# Side-chain changes in a nanobody against a VOC domain protein

The target is a VOC domain-containing protein from Actinomycetes: MTTTLRLVAFAIDCPDPRALAEFYGRLLGWEIDESETEDDWVELADPAGGAGLGFQRDPGYRPPTWPSREVPQMMHLDIRVSTLAEGHEQAIAAGATPLPQPPDQQGASWRVYADPAGHPFCLCAPQG

The starting binder is a nanobody: QLQLVESGGGLVQAGGSLRLSCTASGSSDYMGWFRQGPGKEREFVAVIFSSSGNLYYVDSVKGRFTISRDNAKNTLYLQMNSLKSEDTAVYYCAADDAETGEFTYWGKGTRVTVSS

The predicted pose of the binder on its target:
């Protein structure tokens, strides 16, 4: 019998798992899975049944310094939006902070934000 | 340098209403209200965006609070109805910095106390 491997979650280190999970819950419209929640781990479930997001307490957490590389981001989320303008408003209302957009990328189909823990993430719109 | 001055806070009975005002010294892309209750972290309450006119609220105040703005006077309002003891907090007006897009400018706050 051969086991089937399946990605169940993408885990994100942070200082406060519940606060960060609440942010992404507001941003994505996802719910915290209280049955999987521990003191040092909070989980958001994808309502479509895909891999979820997990938030793991890291007492030594240091935020990435993007766009500088002293503490590199390594990985980040790309989140699809219908338009950058609508996505921007939703990100601000959820608690995200815009990060500097390079001058030569002002017309790009993506825009970078920091979540409340300082992780960079992208909002990505379809090309016109 | 954008300056923000809040007014309208006070003591009110549960179920009552208050209207907060925030006068800005200039324009901004978006303005909002935050609050900090006793022993709690500051939390988002509401935001209005200048270009779209779109409004966003934290779930706990939807249907009870209304954010609005008078663009001619650079004045932001928060109408608070059906107040609850949980709404007791210092309310802060905030506005974005056009260069960074962050809520950079903050008022000194106005205290709202809801007694039961």
């Amino acid at each position: 019998m051969t086991t089937t491997l399946r990605l169940v979650a993408f885990a994100i280190d942070c200082p406060d798992p519940r606060a960060l999970a609440e942010f992404y819950g507001r941003l994505l419209g996802w719910e915290i899975d209280e049955s999987e929640t521990e003191d040092d781990w909070v989980e958001l479930a994808d309502p479509a049944g895909g891999a979820g997001l997990g938030f793991q307490r890291d007492p030594g957490y240091r935020p990435p310094t993007w766009p500088s590389r002293e503490v590199p981001q390594m990985m980040h989320l790309d989140i699809r939006v219908s338009t950058l303008a609508e996505g921007h408003e939703q990100a601000i209302a959820a608690g995200a902070t815009p990060l500097p957009q390079p001058p030569d990328q002002q017309g790009a189909s993506w825009r970078v934000y920091a979540d409340p823990a300082g992780h960079p993430f992208c909002l990505c719109a379809p090309q016109g | 340098q954008l300056q923000l001055v809040e007014s309208g806070g006070g003591l009110v009975q549960a179920g009552g209403s208050l209207r907060l005002s925030c006068t800005a010294s200039g324009s901004s892309d978006y303005m909002g209200w935050f609050r900090q209750g006793p022993g709690k972290e500051r939390e988002f309450v509401a935001v209005i965006f200048s270009s779209s006119g779109n409004l966003y609220y934290v779930d706990s105040v939807k249907g009870r609070f209304t954010i609005s703005r008078d663009n001619a006077k650079n004045t932001l309002y928060l109408q608070m109805n059906s107040l609850k003891s949980e709404d007791t907090a210092v309310y802060y007006c905030a506005a974005d910095d056009a260069e960074t897009g962050e809520f950079t400018y903050w008022g000194k706050g106005t205290r709202v106390t809801v007694s039961s």

The site comprises a helical stretch of the target (H88, E89, Q90, I92, A93) and a nearby loop (T97 to P100). At the start, binder residues Y30, F49 and F103 lie against target I92, while F44 and Y56 meet A93. Binder S52, N54 and Y56 hydrogen-bond to target E89, and binder E102 touches T97.

All structures and effects on binding here are computed, so they are plausible estimates rather than measurements. Each variant is compared with its parent, the best design up to that point.

## F49->L

Binder F49 rests against target E89 and I92. What happens when leucine replaces it?

Prediction: The change is expected to reduce affinity, and the parent stays. No reliable bound arrangement emerges. Leucine is hydrophobic too, but probably cannot cover the helix as a broad, flat ring does.

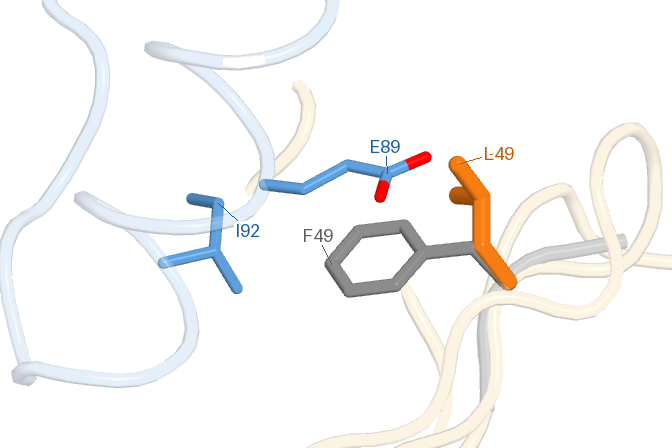
F49->L is overlaid on the parent's pose, with the old side chain gray, the new one orange and target E89 and I92 blue. Throughout, dashed lines are the polar contacts of just the one model drawn; the text goes by what most predictions agree on, which may be fewer bonds.

## V47->P/F103->S

Binder V47 only grazes target A93, while F103 lies against target I92. How do proline and serine fare in their places?

Prediction: The pair is computed to be unfavorable and is dropped. The binder's placement becomes uncertain. Serine may leave I92 less covered, and proline may distort a framework strand, but their effects cannot be separated.

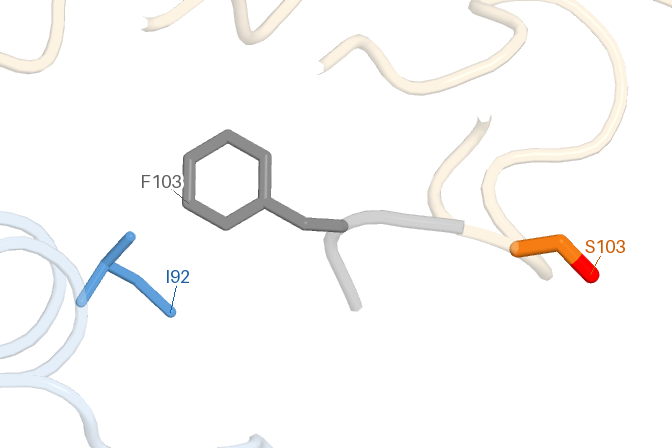
F103->S is shown on the parent's pose beside target I92.

## E102->R

Binder E102 touches T97 in the target loop. What does reversing its charge do?

Prediction: Arginine is expected to enhance affinity, and this variant becomes the parent. R102 keeps the T97 contact and adds a hydrogen bond to the backbone of target P98. That bond is the likely gain, since proline's backbone offers only a carbonyl acceptor, to which arginine can donate and glutamate cannot.

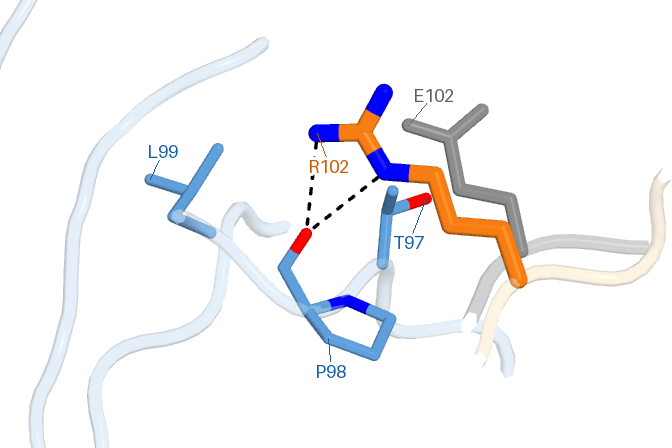
E102->R appears with target T97, P98 and L99.

## Y56->H

In the parent, binder Y56 hydrogen-bonds to target E89 and lies across E89, Q90 and A93. How does histidine compare?

Prediction: It is expected to hurt greatly, so Y56 stays. The complex cannot be modelled with confidence. Histidine can form hydrogen bonds, but is probably too short to reach the carboxylate while covering the same stretch of helix.

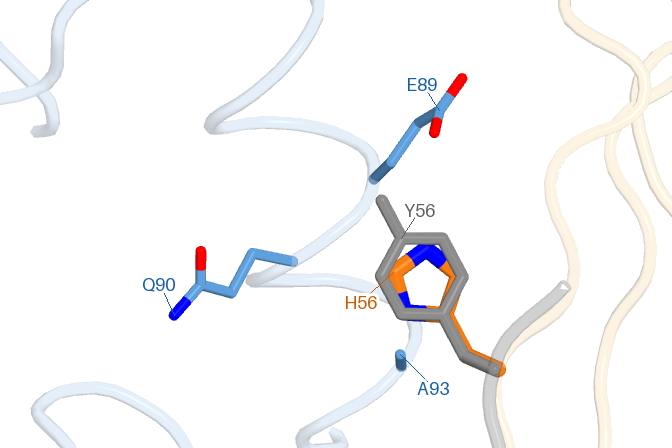
Y56->H appears with target E89, Q90 and A93.

## L55->T/G101->A

Binder L55 has no consistent contact with the target, and G101 only brushes target I92 and P98. What follows from changing both?

Prediction: Together the changes are computed to be favorable, and both carry forward. A101 now sits against P98, while T55 still makes no lasting contact. The added methyl group plausibly fills a gap beside the proline ring, although neither change is tested alone and either could contribute.

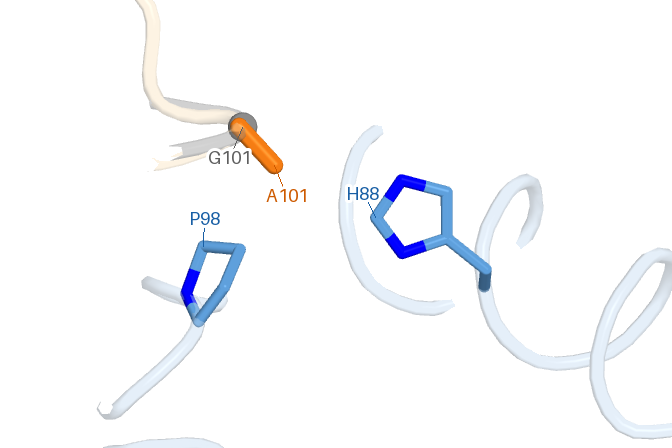
G101->A is drawn with target H88 and P98.

## F49->I/R102->E

Binder F49 contacts target E89 and I92. Binder R102 now touches both T97 and P98, and bonds to the P98 backbone. What is the effect of isoleucine at 49 with glutamate at 102?

Prediction: This combination is expected to reduce affinity sharply and is set aside. It yields no trustworthy pose. Glutamate cannot donate the backbone hydrogen bond and isoleucine lacks the ring, so the binder may lose its hold on loop and helix together.

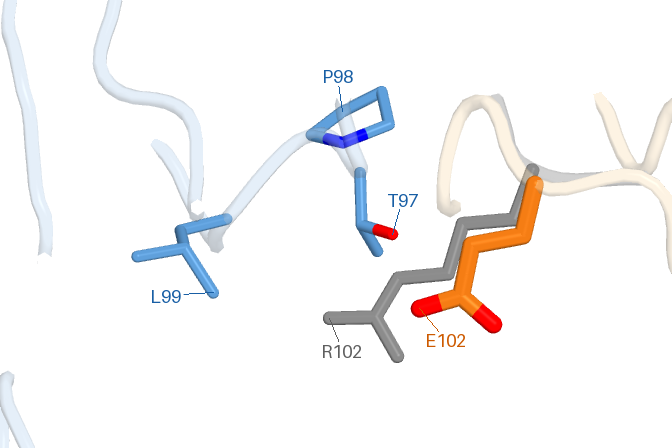
R102->E is laid onto the parent's pose near target T97, P98 and L99.

## F103->W

Binder F103 leans on target I92. How does a larger aromatic ring do here?

Prediction: Tryptophan is expected to help, and it joins the parent. W103 has the same partner, I92, so no new contact explains the gain. Its wider ring may bury that hydrophobic side chain more fully.

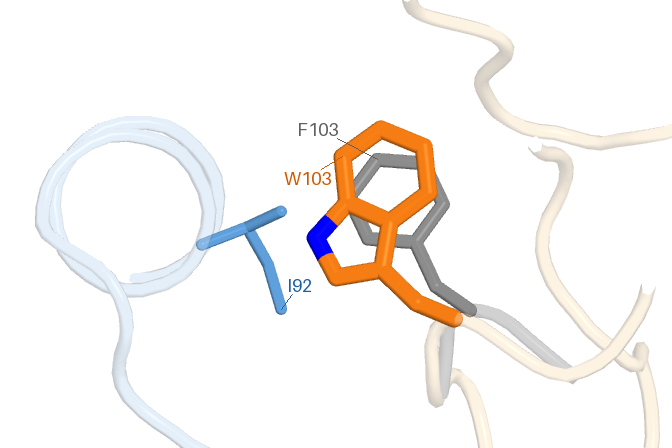
F103->W is shown with target I92.

## F49->Y/S52->K

Binder F49 covers target E89 and I92, and S52 hydrogen-bonds to E89. What comes of adding a hydroxyl to the ring and a positive charge near the glutamate?

Prediction: The result is computed to be strongly unfavorable, and neither change is kept. The binder finds no well-defined position. Lysine may be too long for the serine's place despite its complementary charge, or the hydroxyl may crowd the helix. This variant cannot distinguish the two.

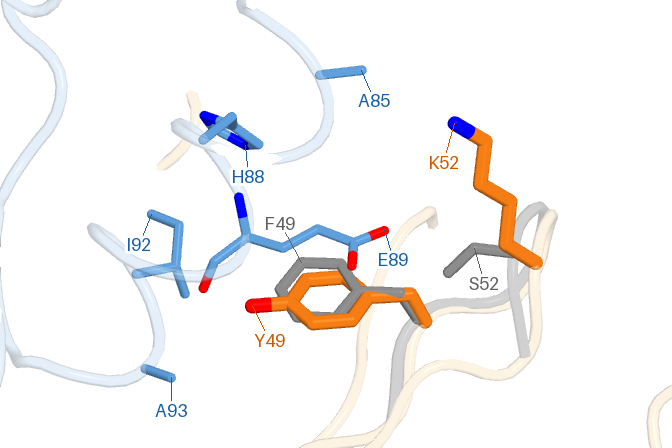
F49->Y/S52->K is superimposed on the parent's pose with target A85, H88, E89, I92 and A93.

## Y30->F

Binder Y30 sits against target I92. What happens without its hydroxyl?

Prediction: Removing it is expected to reduce affinity, so tyrosine remains. F30 still touches I92, and the contacts do not explain the difference.

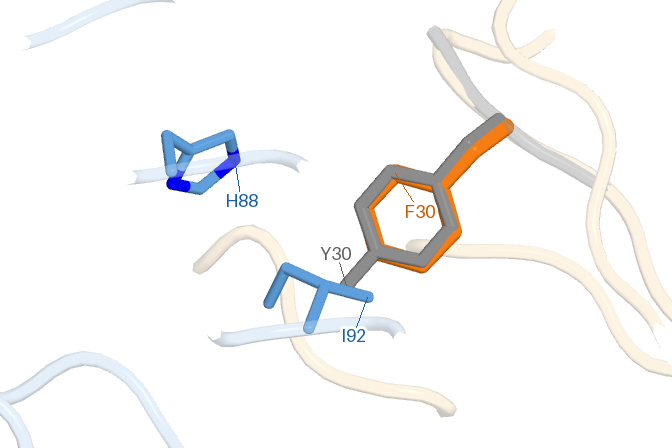
Y30->F appears beside target H88 and I92.

## S52->F

Binder S52 forms a hydrogen bond with target E89. How does a large hydrophobic side chain fare instead?

Prediction: Phenylalanine is expected to hurt badly, and the parent is unchanged. No dependable pose is found. The ring cannot replace the hydrogen bond and would probably crowd a charged group that prefers polar neighbours.

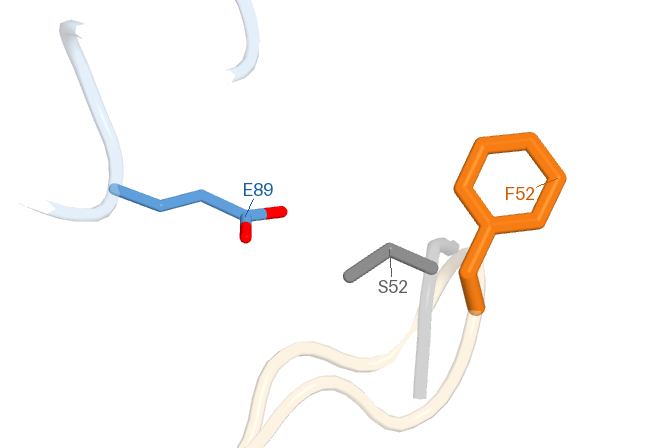
S52->F is placed on the parent's pose next to target E89.

## N54->L

Binder N54 also hydrogen-bonds to target E89. What does leucine, similar in size but nonpolar, do here?

Prediction: The swap is computed to be highly unfavorable, and N54 is retained. How the variant would dock is unclear. Because size changes little, the loss of the amide as a donor to E89 is the likely cause, although asparagine may also support the shape of its own loop.

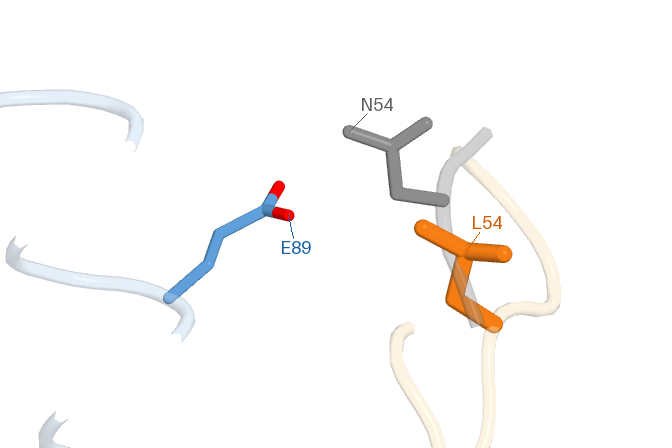
N54->L is drawn with target E89.

## F49->R/Y56->R

Binder F49 and Y56 both touch target E89, with Y56 hydrogen-bonding to it. F49 also reaches I92, and Y56 reaches Q90 and A93. What do two arginines near this glutamate bring?

Prediction: They are expected to reduce affinity greatly and are not adopted. The model gives no convincing complex. Any salt bridge to E89 apparently fails to make up for the lost aromatic packing, though the share of each change is unknown.

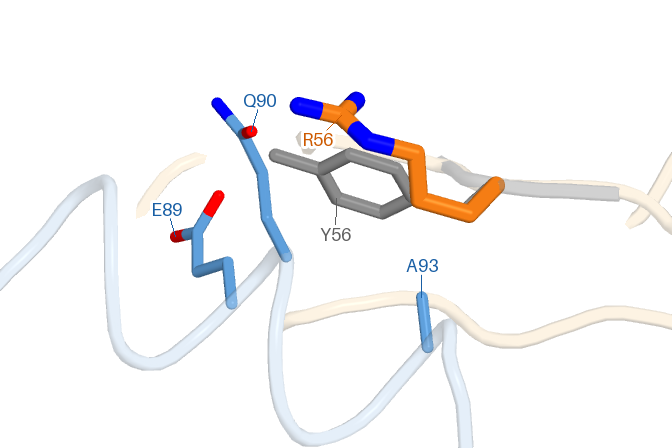
Y56->R is overlaid on the parent's pose with target E89, Q90 and A93.

## Y56->W

Binder Y56 spans target E89, Q90 and A93 and offers its hydroxyl to E89. How does tryptophan compare at this position?

Prediction: The change is expected to hurt, so Y56 stays. W56 still lies on Q90 and A93, but neither bonds to E89 nor rests against it. Binder F44 also loses its contact with A93. The bulkier ring seems to preserve part of the packing while shifting the fit nearby.

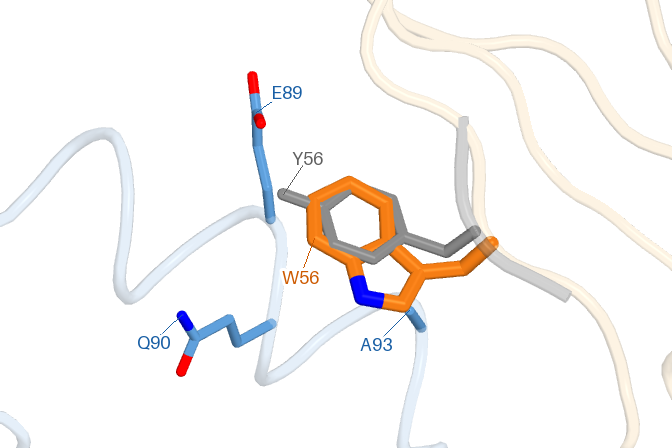
Y56->W is shown with target E89, Q90 and A93.

## W103->L

Binder W103 rests on target I92. What happens with a smaller, aliphatic side chain?

Prediction: Leucine is computed to be very unfavorable, and tryptophan is kept. L103 makes no consistent target contact, and binder F44 again parts from A93. Hydrophobicity alone appears insufficient: this position probably needs enough reach to meet I92 and keep the neighbouring surface seated.

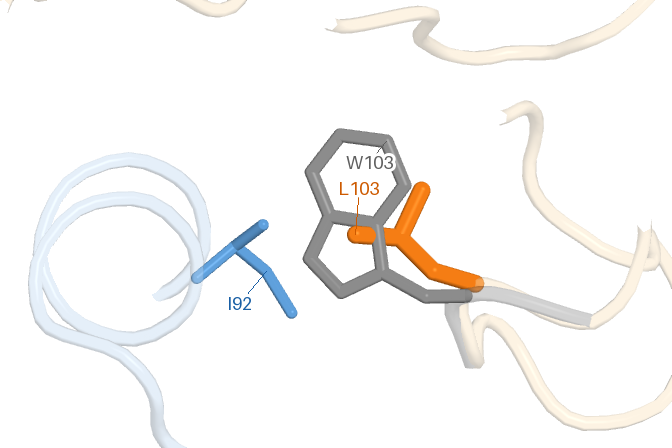
W103->L appears next to target I92.

## F49->R

Binder F49 lies against target E89 and I92. How does arginine fare here when Y56 is left in place?

Prediction: On its own, this change is expected to reduce affinity severely, and the parent stands. No clear binding pose results. Although E89 is close, position 49 seems to call for a flat nonpolar surface, and a flexible, charged side chain would be a poor partner for I92.

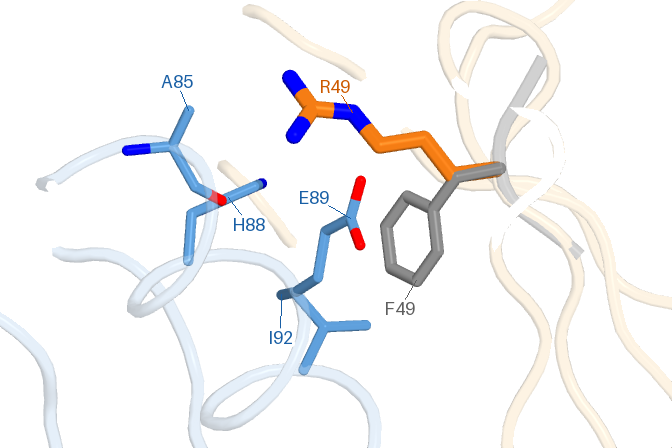
F49->R is laid onto the parent's pose with target A85, H88, E89 and I92.

## L55->T/G101->A/E102->R/F103->W

The best design of the series carries these four changes and is predicted to bind far better than the start.

Its sequence is: QLQLVESGGGLVQAGGSLRLSCTASGSSDYMGWFRQGPGKEREFVAVIFSSSGNTYYVDSVKGRFTISRDNAKNTLYLQMNSLKSEDTAVYYCAADDAETARWTYWGKGTRVTVSS

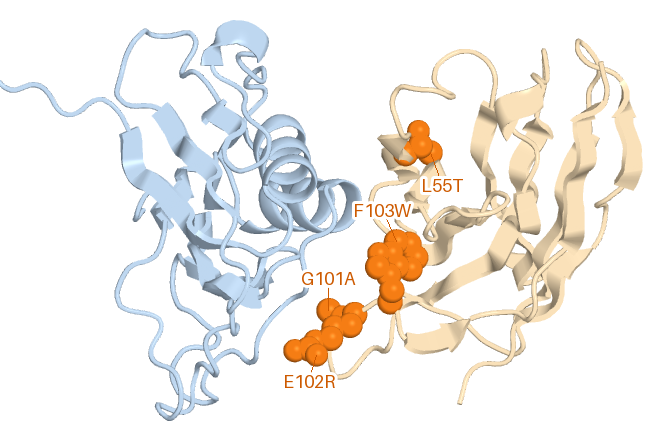
The whole final complex shows the target in pale blue and the binder in pale orange, with side chains that differ from the start as orange spheres.

## What this target wants from a binder

Around target E89, the predictions favor neutral hydrogen-bond donors of the right length: binder S52, N54 and Y56. Tyrosine suits position 56 better than histidine or tryptophan, probably because it both bonds to E89 and covers Q90 and A93.

Around target I92, they favor aromatic rings, with tyrosine at binder position 30, phenylalanine at 49 and tryptophan at 103. Binder F44 and V47 extend this nonpolar surface over target A93.

At the target loop, they favor a long donor, binder R102, that reaches the P98 backbone. Binder A101 adds a small contact with P98, though its benefit is seen only together with T55.

The predictions argue against nonpolar replacements at 52 and 54, leucine in place of the rings at 49 and 103, and removal of the Y30 hydroxyl. Trading a ring or a short donor for a positive charge near E89 is also expected to hurt in every variant that does so.